Researcher: The binder covers a patch of bacterial hypoxanthine phosphoribosyltransferase where exposed phenylalanines lie between charged side chains.

The target sequence is MAPKPPKKVLFTQAQIAQRLDAMAAQILKDYKGKRLLCLVVLRGGFFFAADLIRRIASLDPELDFVRLTSYVGARSGRAPVFRGQLPSCSGYDVLVIEDLVDTGTTLSTLDQAIRAQGPNSLRYAVAVDKKARRQVEFTADYIAFDLERDVFLVGYGMDHEGKFRTLPDIREAAQ

The starting 75-residue minibinder is MPPLTPGARARLQIEQIYQDAERRGIPVSDPRVLAAQDRVLAANGLPPQDPEERELARYVPDMYRALMRKWLERQ

Modelled complex:
Amino acid sequence: MAPKPPKKVLFTQAQIAQRLDAMAAQILKDYKGKRLLCLVVLRGGFFFAADLIRRIASLDPELDFVRLTSYVGARSGRAPVFRGQLPSCSGYDVLVIEDLVDTGTTLSTLDQAIRAQGPNSLRYAVAVDKKARRQVEFTADYIAFDLERDVFLVGYGMDHEGKFRTLPDIREAAQ
Amino acid sequence: MPPLTPGARARLQIEQIYQDAERRGIPVSDPRVLAAQDRVLAANGLPPQDPEERELARYVPDMYRALMRKWLERQ
């Protein structure tokens, strides 16, 4: 029997939409007149990115993608590695879009690689900032939800073993 | 004029597939569209798409088309 989605909704579709409206309004002000590159972190980031980028469409942003995975089967907890090439970020004001930051290691690794390319600026938009498991210093610039609890999340791009990623809201899952 | 890379050639063919589907009102996620895409990738010696990235076509078709375009530019 297929597992059922968790019932406990932490952030509803309406709450997500409201926070993205506010986030987009700020991004529109901050990037007016800039040559914006939205860099979407795969795979979890694409639902959040789709909703956010449509709200800032008047900026006419360039869109590109990056994927990082754990080394050798995802169980090691080692620093992430790039799958494929990091897009060219030189000459852009760069906004990295990610669904979740918890340890901070994924975005810290990406930050180092992007800065080495000399972008005009670099900022981060995240749907959920989950500080409880933070392992490195990292601060996102645009945050839809701050979460203090150490809970496992699914929905809105966040999966558990490939499942529940397509839920329209963010839910607490049993670990 | 230098010959197209495998990715550049595949991109032109896949863009045509998407345009044909759009004209007919057929979503990118339609199995026939995805099967045609698979044949183009194989014909150009390119690997199959990650199944979870392919799932994007059902939920966020415009983001999926952008992902495919950018991935193919790098082949």
């Amino acid at each position: 029997m297929a597992p059922k989605p968790p019932k406990k909704v932490l952030f509803t579709q309406a709450q997500i939409a409201q926070r993205l409206d506010a986030m987009a309004a700020q991004i529109l002000k901050d990037y007016k007149g800039k040559r914006l590159l939205c860099l979407v972190v795969l795979r979890g980031g694409f639902f959040f990115a789709a909703d956010l980028i449509r709200r800032i469409a008047s900026l006419d942003p360039e869109l590109d993608f990056v994927r990082l995975t754990s080394y050798v089967g995802a169980r090691s907890g080692r620093a992430p590695v790039f799958r494929g090439q990091l897009p060219s970020c030189s000459g852009y004001d760069v906004l990295v879009i990610e669904d979740l930051v918890d340890t901070g290691t994924t975005l810290s690794t990406l930050d180092q690689a992007i800065r080495a390319q000399g972008p005009n600026s670099l900022r981060y938009a995240v749907a959920v900032d989950k500080k409880a498991r933070r392992q490195v210093e990292f601060t996102a610039d645009y945050i839809a939800f701050d979460l203090e609890r150490d809970v496992f999340l699914v929905g809105y791009g966040m999966d558990h073993e490939g499942k529940f990623r397509t839920l329209p809201d963010i839910r607490e899952a049993a670990q | 004029m230098p010959p197209l890379t495998p990715g550049a050639r595949a991109r032109l063919q896949i863009e045509q597939i998407y345009q044909d589907a759009e004209r007919r009102g057929i979503p990118v996620s339609d199995p026939r569209v995805l099967a045609a895409q698979d044949r183009v990738l194989a014909a150009n010696g390119l690997p199959p798409q990650d199944p979870e990235e392919r799932e994007l076509a059902r939920y966020v078709p415009d983001m999926y088309r952008a992902l495919m375009r950018k991935w193919l530019e790098r082949q």

Modeller: All structures and outcomes here are predictions, and real binding may differ.

Researcher: Take Lys70Glu. The binder's helix 4 lysine forms a salt bridge with target Glu62 and packs against Asp64 and Phe65.

Modeller: Predicted affinity falls steeply, and no reliable pose emerges. The target's neighbouring acids probably repel the glutamate.

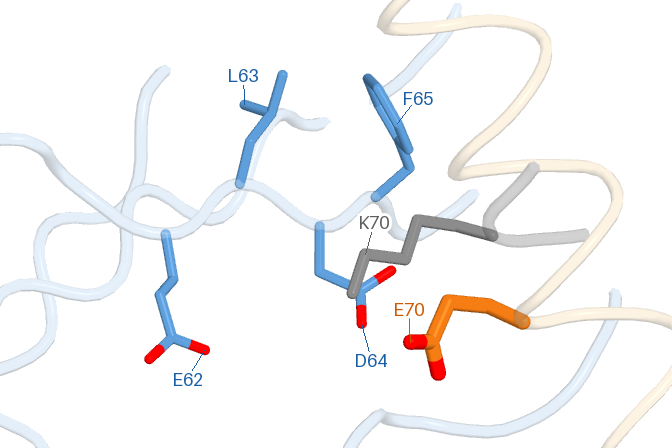
Lys70Glu beside target Glu62, Asp64 and Phe65, with the old side chain gray, the new orange and target residues blue. Here and below, any dashes link polar atoms that lie close in one sampled model; the description keeps to bonds found in a majority of the models.

Researcher: What about Leu56Ser/Ala66Arg/Lys70Ala? Leu56, in helix 3, rests on target Phe46, Ala66 on Phe65, and Lys70 pairs with Glu62.

Modeller: This mutant ranks far worse, with no dependable placement. Losing hydrophobic cover and a salt bridge could both matter, but the swaps can't be separated.

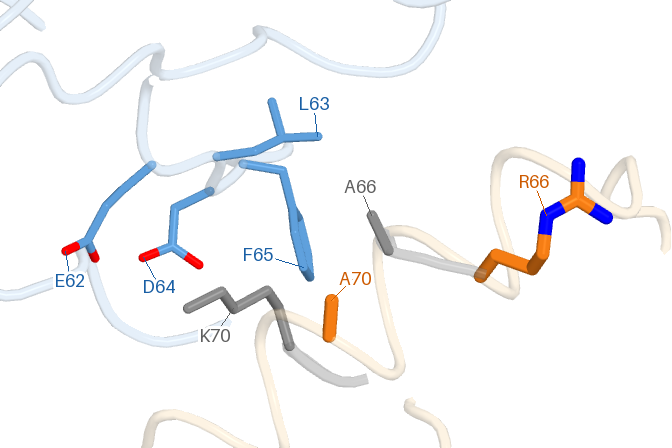
Lys70Ala and Ala66Arg near target Glu62, Asp64 and Phe65.

Researcher: And Val60Asn, in the loop between helices 3 and 4? The valine touches target Phe46 and Phe47.

Modeller: The modelled interface improves, making this the parent sequence. Asn60 contacts target Phe46 and Ala50, and binder Tyr59 now reaches both too. Asparagine may suit the turn and help seat the tyrosine.

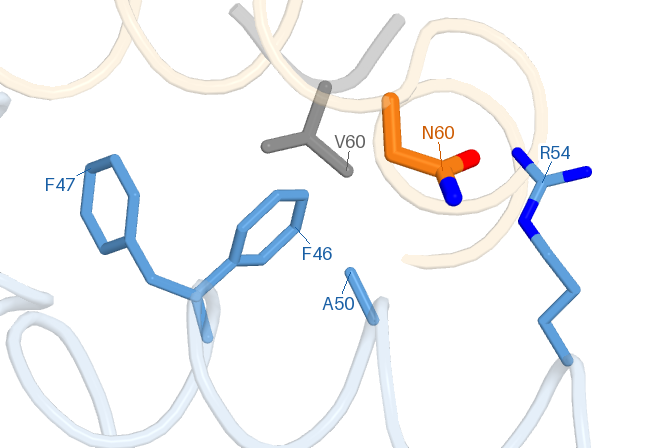
Val60Asn with target Phe46, Phe47 and Ala50.

Researcher: Leu67Phe? This helix 4 leucine lies against target Leu42 and Phe65.

Modeller: It ranks about level, so leucine stays. The ring meets the same partners, and its extra bulk apparently adds nothing.

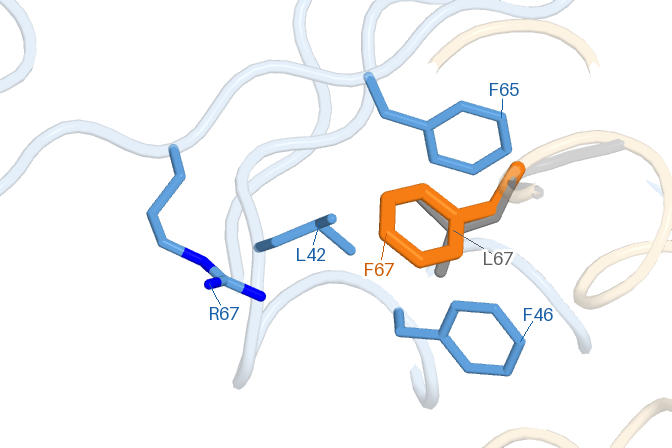
Leu67Phe beside target Leu42 and Phe65.

Researcher: Glu53, in helix 3, packs on target Arg43 and pairs with Arg67. What does Glu53Met do?

Modeller: Predicted affinity falls sharply. Methionine only grazes target Leu42 and Arg67, and binder Asp50 and Glu52 lose contacts with Arg43. A weakened hold on that arginine is a likely cause.

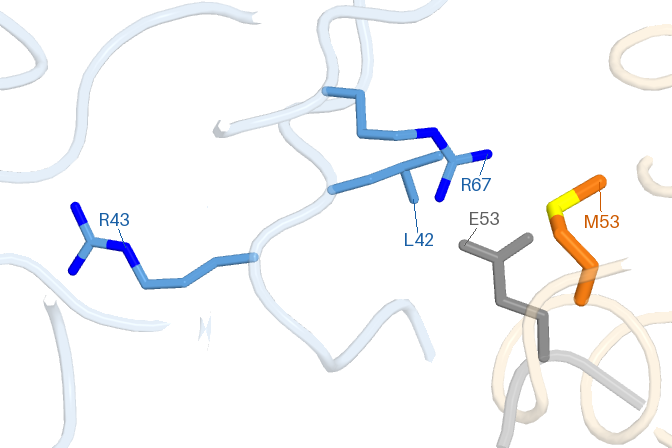
Glu53Met near target Leu42, Arg43 and Arg67.

Researcher: Tyr59Asn? The helix 3 tyrosine contacts target Phe46, Phe47 and Ala50 and hydrogen-bonds to Asp51.

Modeller: The mutant ranks worse. Asparagine keeps only Phe47, presumably being too short to cover the hydrophobic patch and reach the acid.

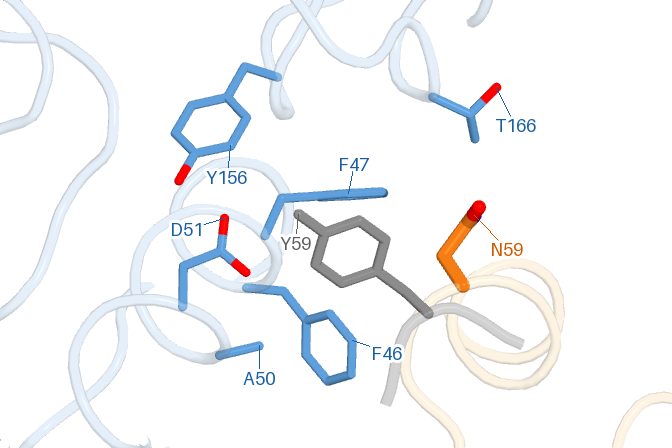
Tyr59Asn with target Phe46, Phe47, Ala50 and Asp51.

Researcher: Ala66Lys, where the helix 4 alanine sits on target Phe65?

Modeller: Predicted affinity holds steady, and the swap isn't kept. Lysine merely brushes target Leu63 and Phe65, perhaps turning its charge toward solvent.

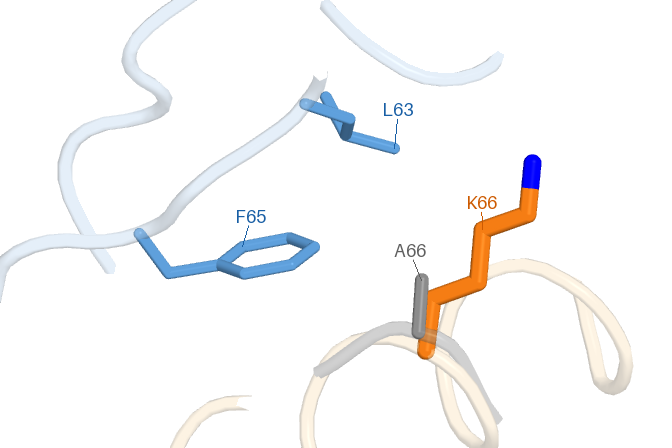
Ala66Lys beside target Leu63 and Phe65.

Researcher: Glu53Leu, replacing the glutamate that meets target Arg43 and Arg67?

Modeller: The modelled interface deteriorates badly. Leucine finds no lasting contact. Like methionine, it seems a poor partner for these arginines.

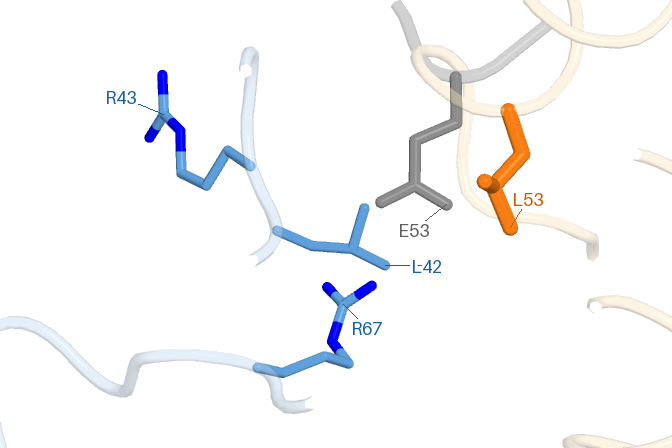
Glu53Leu near target Arg43 and Arg67.

Researcher: Leu67Ala shortens the side chain touching target Leu42 and Phe65. How does it fare?

Modeller: It ranks much the same, and the parent sequence stands. Alanine retains Phe65 but loses Leu42. With phenylalanine also neutral, size here appears to matter little.

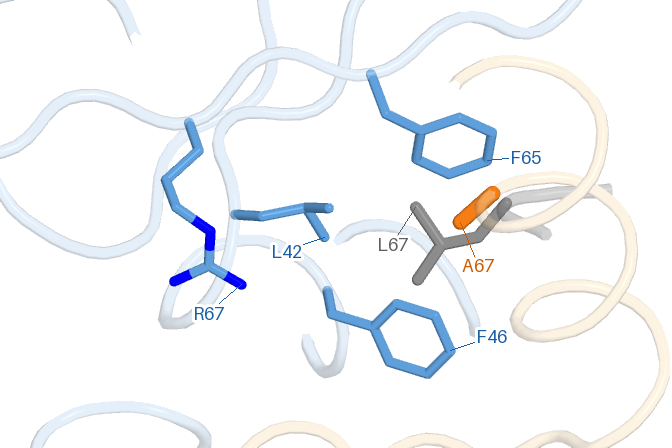
Leu67Ala beside target Leu42 and Phe65.

Researcher: Lys70Val? In the current parent sequence, the lysine lies against target Asp64 and Phe65.

Modeller: Predicted affinity falls. Valine scarcely reaches those residues or target Leu63. This acidic strand probably prefers a long, positive side chain.

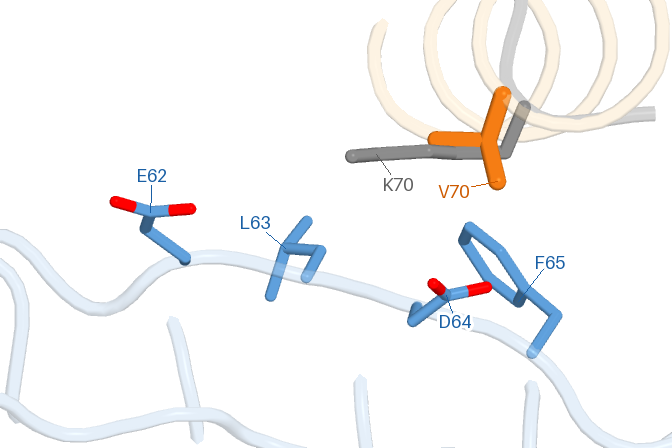
Lys70Val with target Leu63, Asp64 and Phe65.

Researcher: Leu56Ile? The leucine now spans target Phe46 and Phe47.

Modeller: That ranks worse. Isoleucine keeps only Phe46, which binder Tyr59 stops touching. Branching nearer the backbone may spoil the fit, even with similar hydrophobicity.

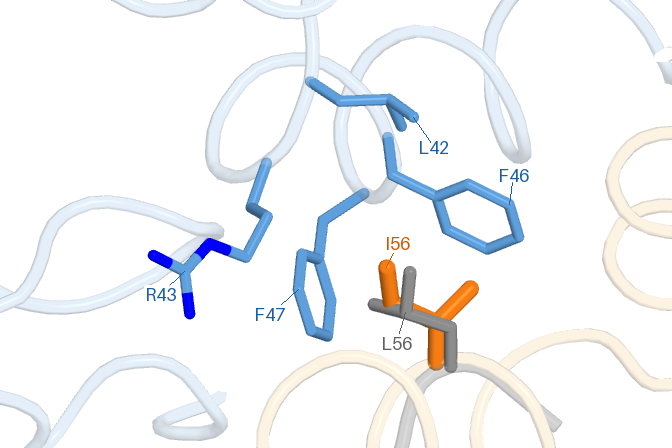
Leu56Ile beside target Phe46 and Phe47.

Researcher: Consider Glu53Ala/Glu55Arg/Leu56Met, all in helix 3. Glu53 meets target Arg43 and Arg67, Glu55 touches Thr166, and Leu56 covers Phe46 and Phe47.

Modeller: Predicted affinity falls a long way, and the pose becomes uncertain. Removing acids and adding arginine near a basic surface may be responsible, though no single swap can be blamed.

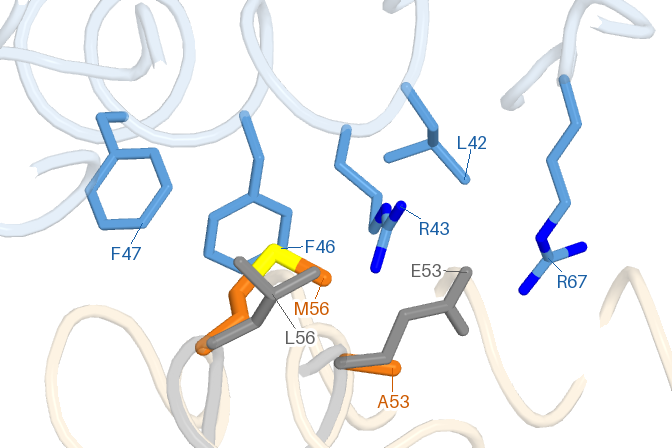
Leu56Met and Glu53Ala, laid onto the parent sequence's pose, near target Arg43, Phe46, Phe47 and Arg67.

Researcher: Glu52Tyr/Glu55Ile/Ala66Asn? Glu52, in helix 3, bridges target Arg43 and Arg165, while Glu55 touches Thr166 and Ala66 touches Phe65.

Modeller: The mutant ranks far worse and has no convincing pose. The loss of Glu52's salt bridges is a plausible cause, but it isn't isolated.

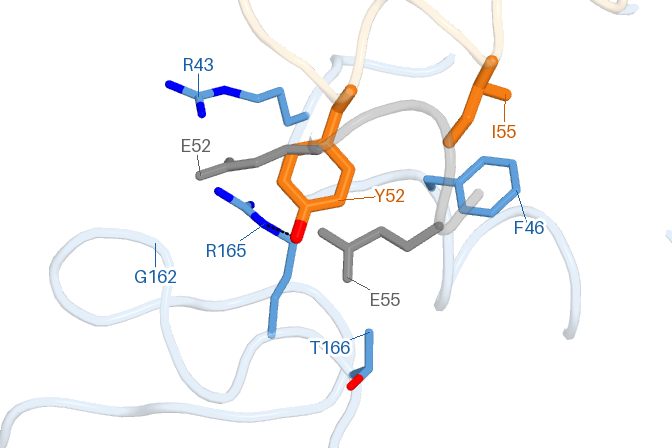
Glu52Tyr and Glu55Ile near target Arg43, Arg165 and Thr166.

Researcher: Arg11Lys/Glu53Tyr/Ala66Val? Arg11, in helix 1, has no persistent target contact. Glu53 meets target Arg43 and Arg67, and Ala66 meets Phe65.

Modeller: Predicted affinity rises, and all these swaps enter the parent sequence. Lys11 stays clear of the target, Val66 touches target Leu63 as well as Phe65, and Tyr53 packs on Arg43 while binder Asp50 takes over the Arg67 salt bridge. An aromatic ring can lie against arginine, which may be why tyrosine is tolerated where leucine and methionine aren't. Which swap brings the gain is unresolved.

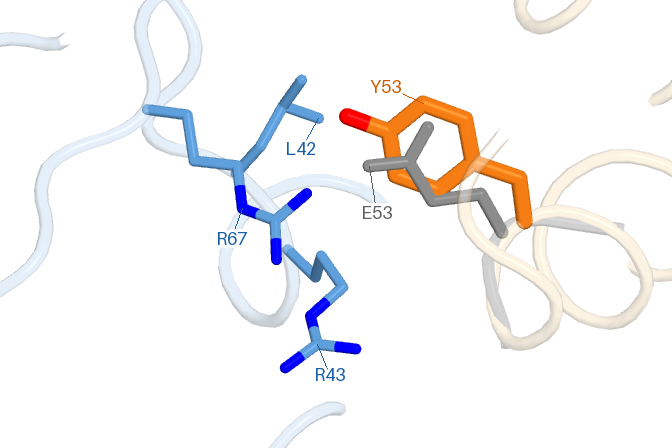
Glu53Tyr beside target Arg43 and Arg67.

Researcher: Then Tyr53Asp, replacing the ring against target Arg43?

Modeller: The modelled interface improves, and this becomes the parent sequence. Aspartate forms salt bridges with both Arg43 and Arg67, although binder Asp50 releases Arg67. Binder Glu55 also gains target Phe47 and Arg165, and Leu56 reaches Arg43. The short acid probably lets helix 3 settle closer.

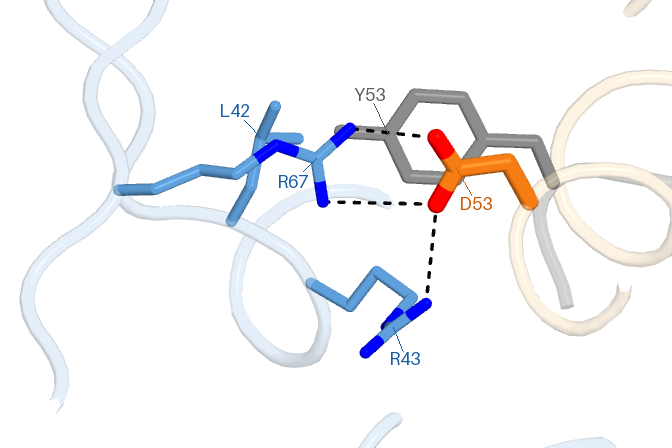
Tyr53Asp with target Arg43 and Arg67.

Researcher: Arg74Asn? This arginine, at the end of helix 4, pairs with target Asp64.

Modeller: Predicted affinity is essentially unchanged, so arginine remains. Asparagine loses the pairing and just skims target Gln85. A salt bridge at the rim, probably exposed to water, may contribute little.

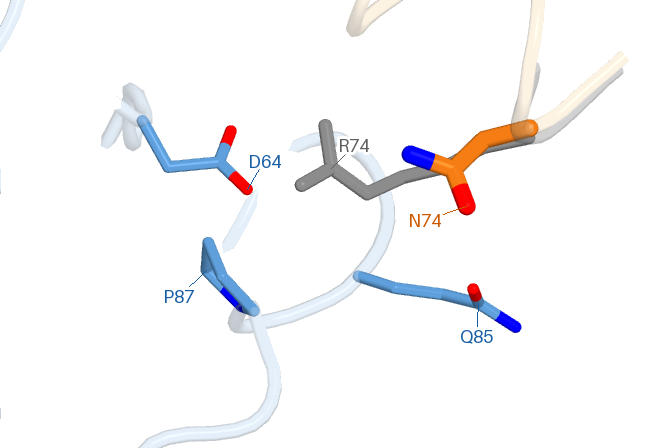
Arg74Asn near target Asp64 and Gln85.

Researcher: Asp50Gln, in the loop before helix 3? The aspartate forms a salt bridge with target Arg43.

Modeller: It ranks far worse. Glutamine hardly contacts Arg43, and helix 3 loses contacts with target Arg43, Phe47 and Arg165. The acid may anchor the start of that helix.

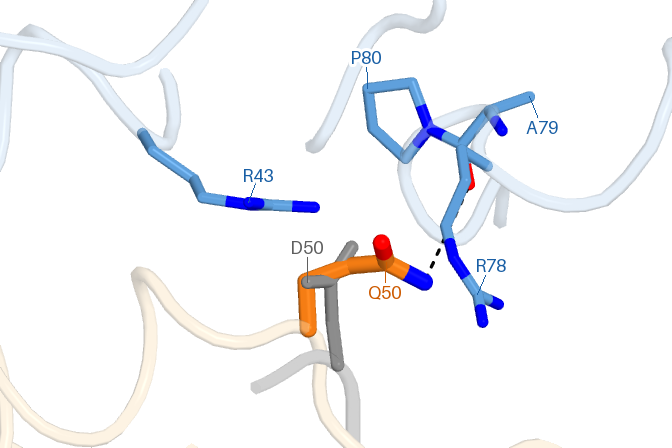
Asp50Gln beside target Arg43.

Researcher: And Asp50Pro/Asn60Glu/Val66Phe? Asp50 pairs with target Arg43, Asn60 touches Phe46 and Ala50, and Val66 touches Leu63 and Phe65.

Modeller: The modelled interface deteriorates severely, leaving no trustworthy pose. Losing Asp50 could be enough, judging by glutamine, but a new acid near target Asp51 or the bulky ring could also contribute.

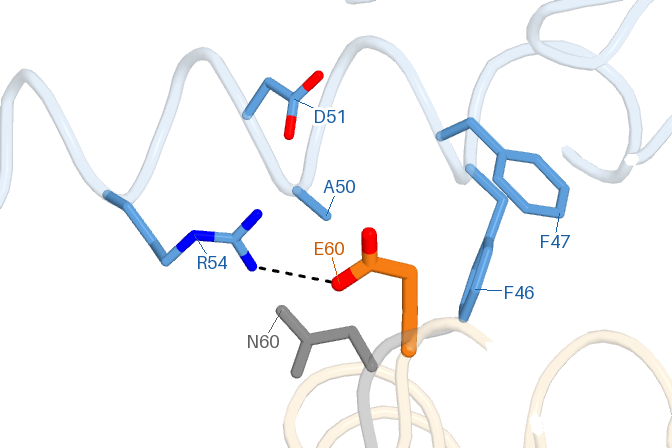
Asn60Glu near target Phe46, Ala50 and Asp51.

Researcher: Which design comes out best?

Modeller: The one carrying Arg11Lys/Glu53Asp/Val60Asn/Ala66Val. It ranks far better than the start, with a confidently predicted interface.

Its sequence is MPPLTPGARAKLQIEQIYQDAERRGIPVSDPRVLAAQDRVLAANGLPPQDPEDRELARYNPDMYRVLMRKWLERQ

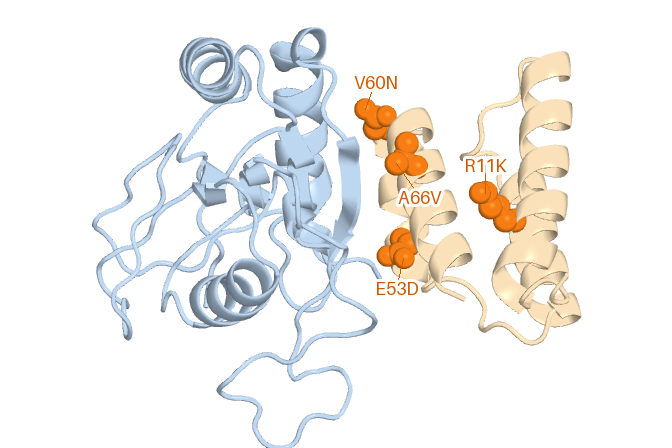
The final complex, with the target pale blue, the binder pale orange and side chains that differ from the start as orange spheres.

Researcher: What does this target want from a binder?

Modeller: The predictions favor acids facing target Arg43, Arg67 and Arg165, especially aspartates at binder positions 50 and 53. Glu52 and Glu55 join that network, though neither is changed alone. Over target Phe46 and Phe47, they favor leucine at 56 and tyrosine at 59, whose hydroxyl can reach Asp51, with asparagine at 60. Binder Met63 sits centrally among hydrophobic residues but is untested. Along target Glu62 to Phe65, lysine is preferred at 70, while 66, 67 and 74 tolerate the single swaps tried.

They argue against glutamine at 50, leucine or methionine at 53, isoleucine at 56, asparagine at 59, and valine or, especially, glutamate at 70.